# Mutating a nanobody against a Thermoanaerobaculum DUF2914 protein

A loop tryptophan is the most distinctive residue of this site, lying beside strands that mix charged and aliphatic side chains. The target was a DUF2914 domain-containing protein from Thermoanaerobaculum, possibly just one domain of it, and the binder was a 124-residue nanobody. All structures and binding effects here were computed, with nothing measured at the bench.

Target sequence: MAKKGLLAVACGVLLATGLWAAEPQATAVVGTGVENRQPQGVGEEFPSQVGALFCFSEVKNYEGTLLHVWFHGEKEVARIELPVKGERFRTWSKKRIPASWTGPWRVEVQTADGKVLAEAKFTVKD

Starting nanobody: QVQLVESGGGLVQAGDSLTLSCAASGRTFSIYAMGWFRQHPGKEREFVASIGRSGRYTYYADSVKGRFTISRDDVKNMVYLQMNSLKPEDTAVYYCAADDEGAGGRYEDDYDYWGQGTQVTVSS

Numbering runs sequentially along each chain and follows no antibody scheme. Mutations always refer to the nanobody, and "the parent" means the best design up to that point.

In the starting model, CDR2 residues R53 and S54 hydrogen-bonded to target E81, Y57 lay against target L67, R79 and E81, and Y59 bonded to target E76 and R79. In CDR3, D99, D110 and D112 formed salt bridges with the target's K95 and R96 patch. Binder R106 reached the backbone of target E76, and binder Y107 rested on the tryptophan, target W101.

## A103S

A103S, in CDR3, was expected to help binding. The alanine had rested against target I80, whereas the serine made a backbone-to-backbone hydrogen bond with target R79. Because that bond did not involve the hydroxyl, the benefit probably came from the loop settling differently against the strand. This design became the parent.

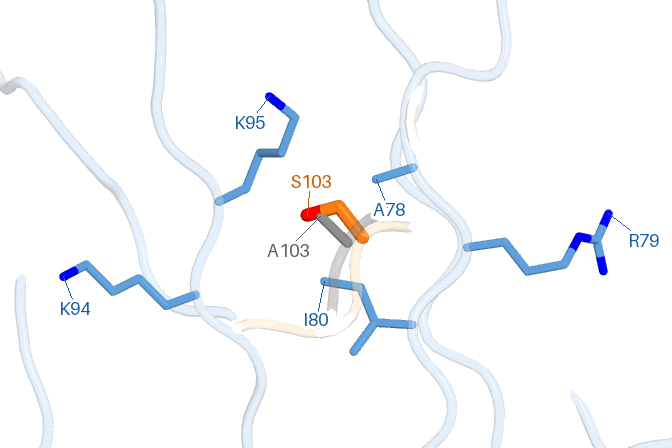
A103S near target A78, R79, I80, K94 and K95, with the old side chain in gray, the new one in orange and target residues in blue. Throughout, dashed lines are the polar contacts of just the one model drawn; the text counts only contacts that most of the models share.

## Y59S

With Y59S in CDR2, predicted binding stayed about the same. The tyrosine had hydrogen-bonded to target E76 and R79, and the much shorter serine kept no lasting contact. Binder Y107 also came off target V77.

Exposed hydrogen bonds often do little more than replace bonds to water, which may explain why these were dispensable. The parent kept Y59.

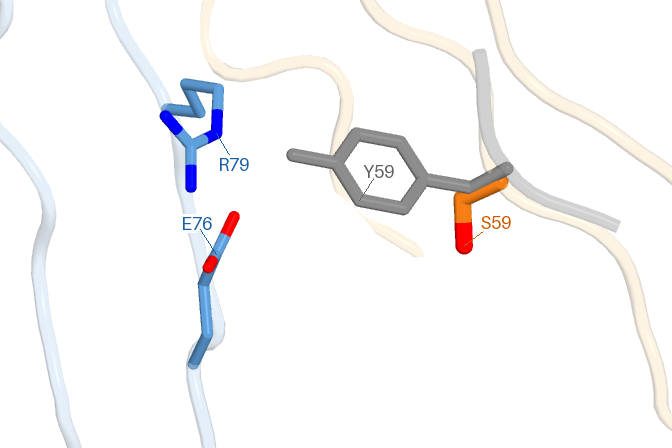
Y59S shown with target E76 and R79.

## E101F + S103L

Together, E101F + S103L in CDR3 were expected to hurt badly. In the parent, binder E101 lay along target K94 and S103 bonded to the backbone of target R79. The variant had no reliable pose from which to read new contacts.

Two bulky hydrophobic groups may have crowded this part of the loop, and the acid beside the lysine was gone too. Neither mutation could be blamed individually, and both were dropped.

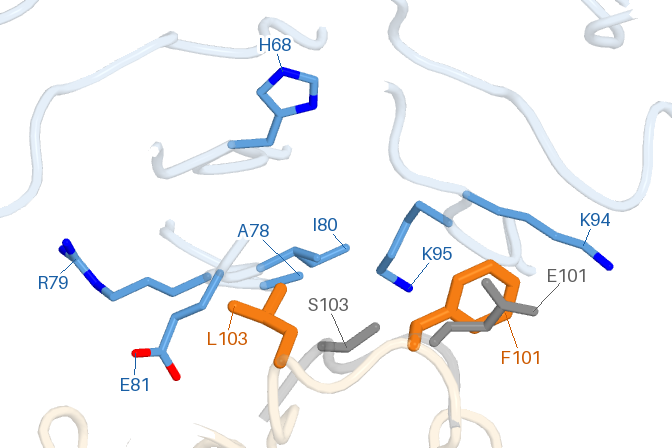
E101F + S103L laid onto the parent's pose, near target H68, A78, R79, I80, E81, K94 and K95.

## S54H

A large loss of affinity was predicted for S54H. This CDR2 serine had hydrogen-bonded to target E81 through both backbone and side chain, while histidine merely leaned against it. Neighboring binder R53 lost its backbone bond to E81 as well, and a new contact between binder S103 and target I80 did not compensate.

A small hydroxyl can bond to a carboxylate while letting the main chain approach closely, and the ring probably disturbed that arrangement. Serine was retained.

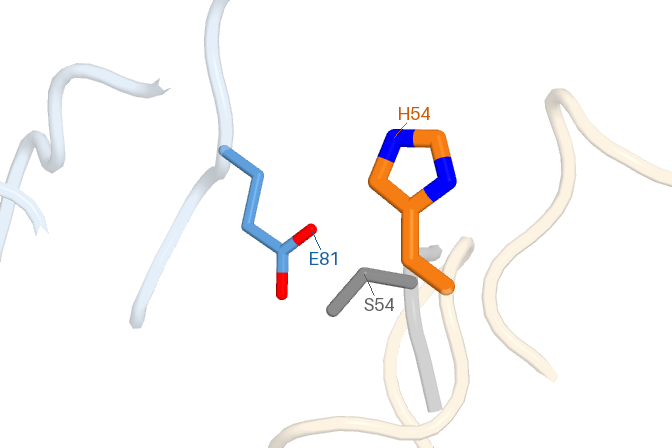
S54H beside target E81.

## S54E + R56K

The CDR2 pair S54E + R56K was also expected to hurt severely. Binder E54 kept a backbone bond to target E81 and added hydrogen bonding and packing with target T65, but the serine's side-chain bond to E81 was gone. Binder R56 had only grazed target A112, whereas K56 touched T65 and made a backbone bond to E81. Binder Y57 gained such a bond too.

The added contacts did not explain the result. Placing an acid next to E81 was a plausible cost, although the lysine's share could not be separated. Neither mutation was kept.

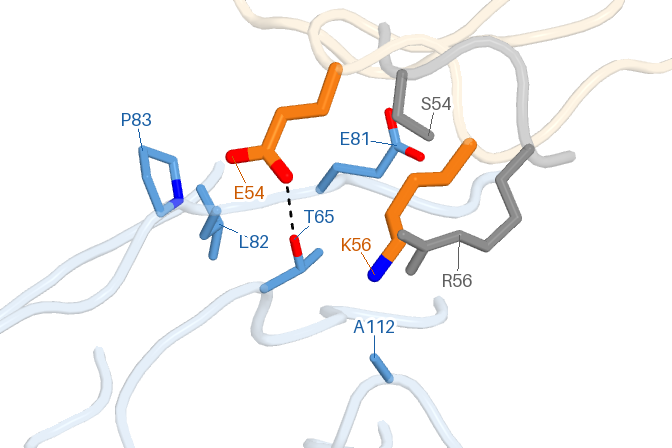
S54E + R56K with target T65, E81, L82, P83 and A112.

## D110G

D110G in CDR3 was expected to do great harm to binding. The aspartate had formed a salt bridge with target K95, and with glycine the complex could not be modelled confidently. Glycine removes the charge and makes the backbone more flexible, so both the ion pair and the loop's shape may have suffered. D110 stayed.

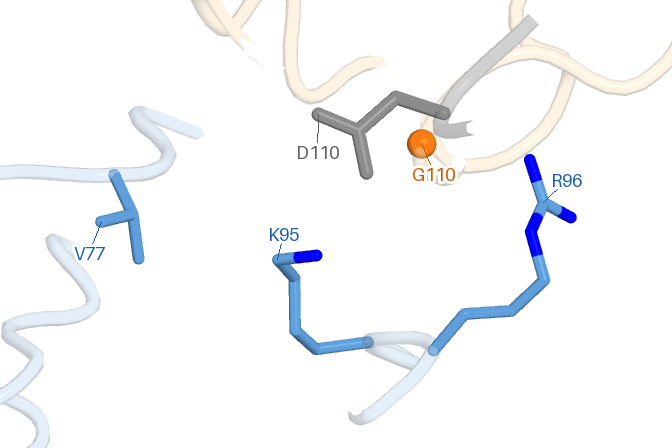
D110G with target V77, K95 and R96.

## S54R + Y107K

Predicted binding fell sharply with S54R + Y107K, in CDR2 and CDR3 respectively. Binder S54 had gripped target E81, while the parent's Y107 hydrogen-bonded to target K75 and covered target V77 and W101. No dependable pose emerged for the variant.

Arginine might seem a natural partner for E81, but like histidine and glutamate it is much larger than serine. Lysine at 107 would also have put positive charge near K75. Either could have contributed, and the parent was unchanged.

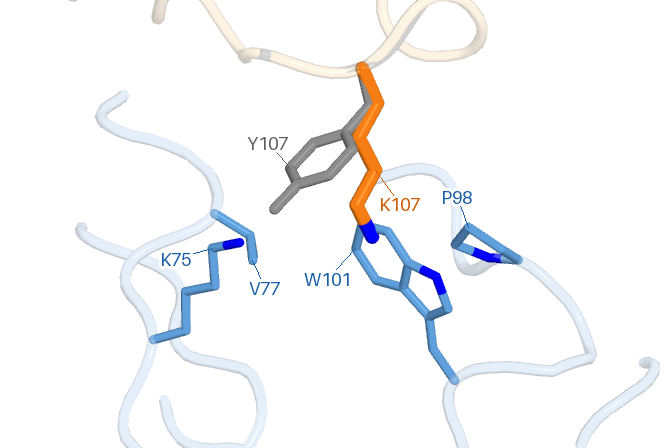
Y107K in the variant laid onto the parent's pose, with target K75, V77, P98 and W101.

## D109N + Y111W

D109N + Y111W, both in CDR3, were expected to hurt a great deal. Binder D109 had made a backbone hydrogen bond to target R96, which binder Y111 only brushed. The variant's placement was too uncertain to assign contacts.

Asparagine could in principle make the same backbone bond, so the old contacts offered no direct explanation. Lost negative charge near a basic patch, or a bigger ring distorting the loop, were both possible. The pair was discarded.

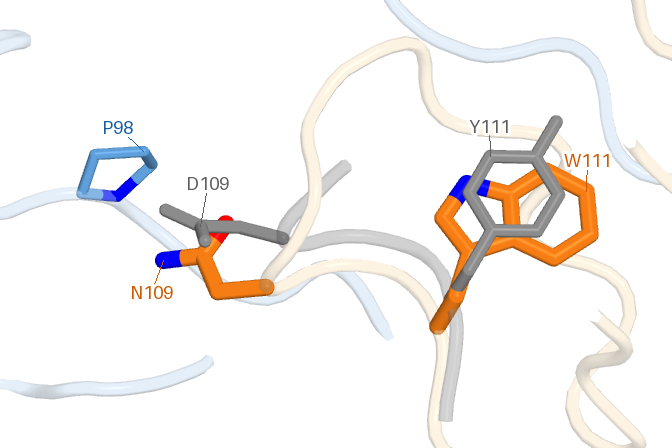
D109N + Y111W with target P98.

## D110W

D110W was expected to hurt, though less drastically than glycine at the same position. The salt bridge to target K95 gave way to a tryptophan spread across target V77, A78, K95 and W101, with hydrogen bonds to target R96. Binder E101 took over the pairing with K95, while binder Y107 left V77.

The new packing may have repaid part of the loss. Still, both substitutions fell short of aspartate, suggesting that the charge was worth more here than added surface. D110 again remained.

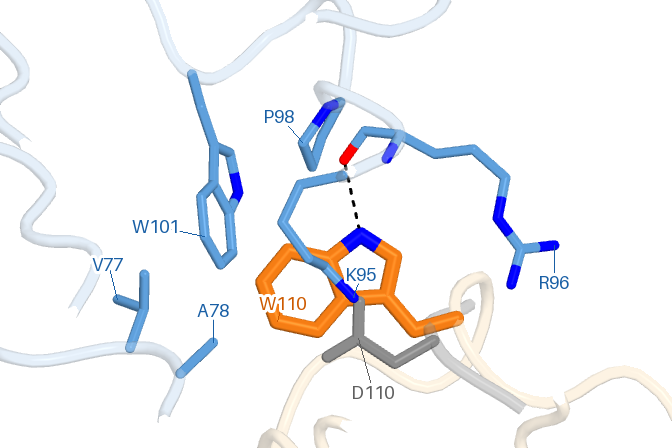
D110W among target V77, A78, K95, R96, P98 and W101.

## G102P

For G102P in CDR3, the expected harm was large. Glycine had made only glancing contact with target R79 and I80, yet the proline variant had no trustworthy pose.

Such light contact could hardly account for the loss. Proline restricts backbone angles and lacks an amide hydrogen, so the loop probably needed a shape or a bond that glycine allowed. G102 was kept.

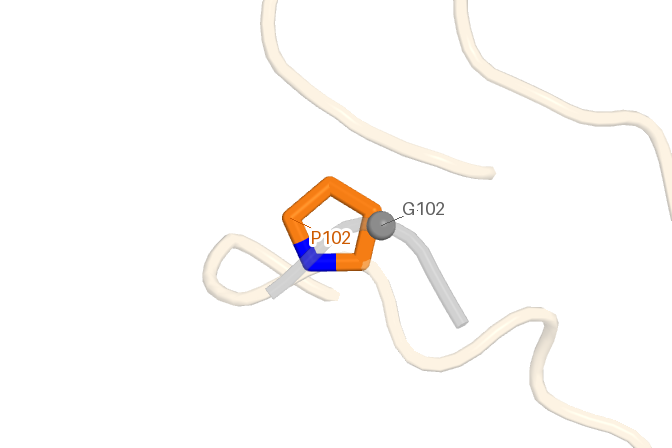
Close-up of G102P, with no target residue near enough to be drawn.

## S103T + Y107E

The CDR3 combination S103T + Y107E was expected to help. Threonine preserved the backbone bond to target R79 and added packing on target I80, as its extra methyl group would allow. Binder E107 still rested on target W101 but gave up the tyrosine's contacts with target K75 and V77. Meanwhile, binder R106 settled onto V77 and formed a salt bridge with target E76.

Removing the ring may have made room for that arginine, but neither mutation was tested alone, so the credit was shared. Both went into the new parent.

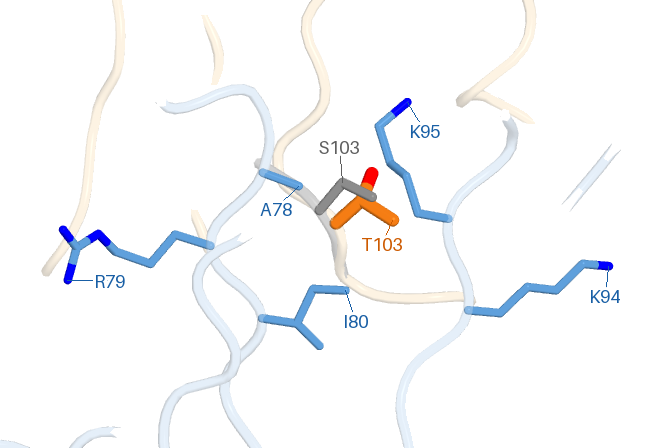
S103T with target A78, R79, I80, K94 and K95.

## R106F

R106F in CDR3 was expected to hurt heavily. Arginine had hydrogen-bonded to the backbone of target E76 and V77, paired with the E76 carboxylate and packed against V77. Phenylalanine retained only the packing, and binder T103 lost its backbone bond to target R79.

An aromatic ring cannot donate conventional hydrogen bonds or balance an acid, so hydrophobic contact alone appeared insufficient. Arginine stayed in place.

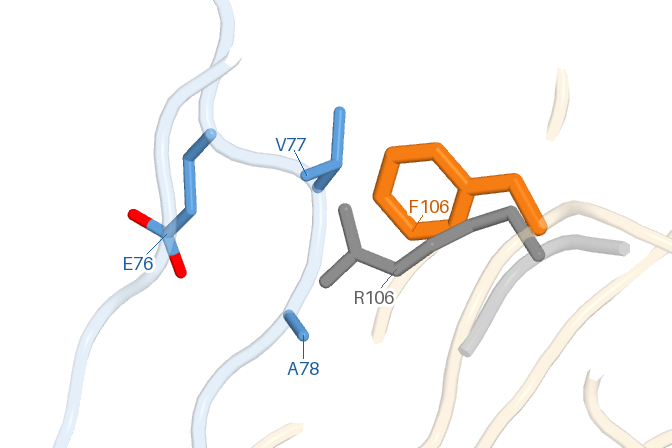
R106F next to target E76, V77 and A78.

## R106G

R106G likewise brought a steep drop in predicted affinity. Glycine held none of the arginine's contacts with target E76 and V77. The loop rearranged, with binder T103 trading the backbone of target R79 for that of K94, and binder E107 touching target P98.

A bulky replacement and a minimal one had both fared poorly, pointing to arginine's charge and hydrogen bonding as the likely requirement. The parent was retained.

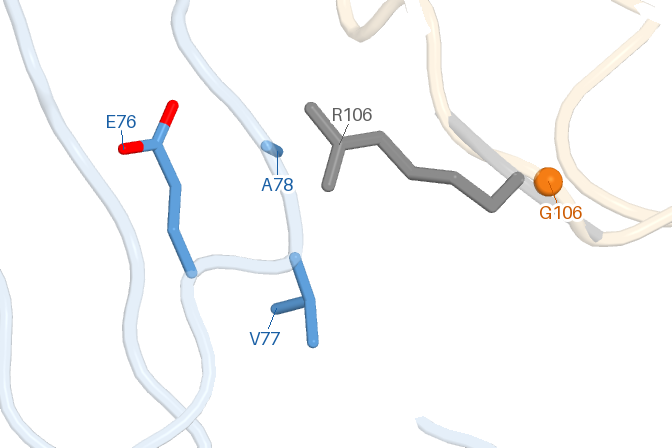
R106G next to target E76, V77 and A78.

## D99A

D99A in CDR3 was expected to help greatly. Although D99 had paired with target R96 in the starting design, it had no persistent target contact in this parent, and neither did the alanine.

The changes appeared elsewhere. Binder G102 gained a backbone-to-backbone bond with target K94, while binder E101 left K94 and T103 lost its bond to target R79. In CDR2, R53 exchanged a hydrogen bond to the backbone of target E81 for packing on E81 and P83.

Removing a charge with no target partner may have let CDR3 sit more comfortably, though the contacts did not establish a cause. This design became the parent.

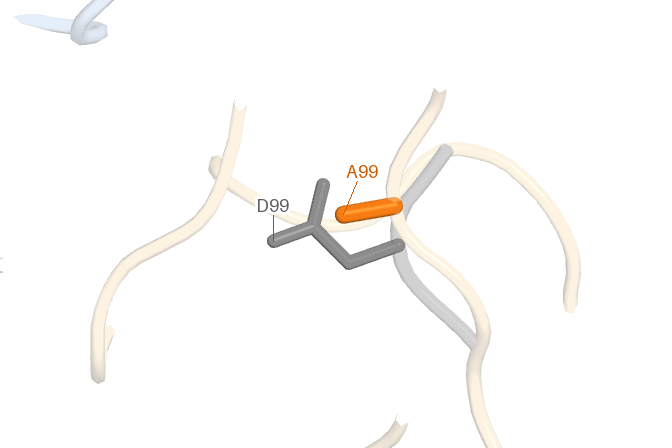
Close-up of D99A, with no target residue within drawing range.

## Y111F

Y111F in CDR3 was expected to make no real difference. Both rings only skimmed target R96, suggesting that the hydroxyl contributed little. Binder G104 gained a backbone bond to target K94 as T103 lost its contacts there. The parent kept Y111.

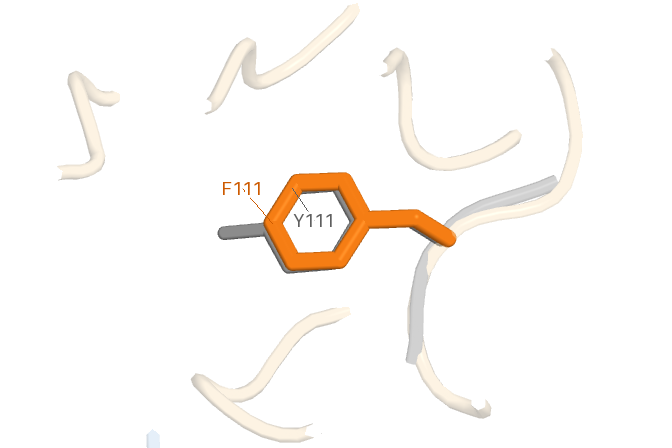
Close-up of Y111F, with no target residue close enough to show.

## The resulting design

The best design overall carried D99A + A103T + Y107E, with position 103 changed by way of serine. It was predicted to bind far better than the starting nanobody, and its interface was modelled with confidence.

Final nanobody: QVQLVESGGGLVQAGDSLTLSCAASGRTFSIYAMGWFRQHPGKEREFVASIGRSGRYTYYADSVKGRFTISRDDVKNMVYLQMNSLKPEDTAVYYCAAADEGTGGREEDDYDYWGQGTQVTVSS

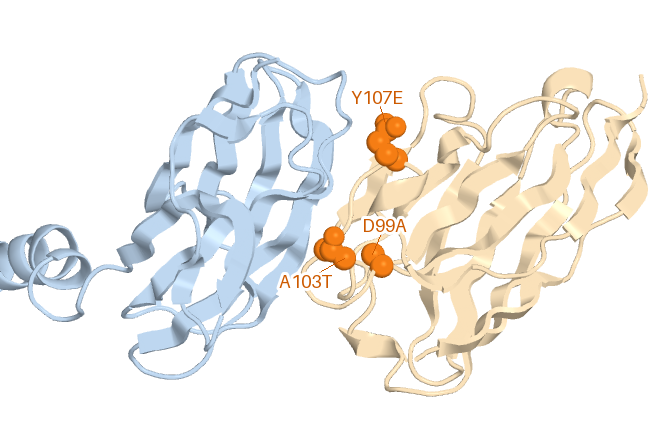
The whole final complex, with the target in pale blue, the binder in pale orange and side chains that differ from the start as orange spheres.

## What this target wants from a binder

In CDR2, the predictions favored a small hydroxyl at position 54 facing target E81, and every design with a larger residue there did much worse. Binder R53 and Y57 packed alongside, although neither was mutated.

In CDR3, they favored arginine at 106 against target E76 and V77, and aspartate at 110 against target K95. Binder D109 and D112 engaged target R96 through a backbone bond and a salt bridge respectively, though neither was tested alone. Glycine at 102 and threonine at 103 met the backbone of target K94. Glutamate at 107, introduced together with that threonine, sufficed against target W101. Alanine was preferred to aspartate at 99, while the Y59 ring and Y111 hydroxyl appeared optional.

The predictions argued against proline at 102, paired bulky hydrophobes at 101 and 103, and combining asparagine at 109 with tryptophan at 111. They also disfavored trading the charges at 106 or 110 for either glycine or aromatic packing, even when new contacts appeared.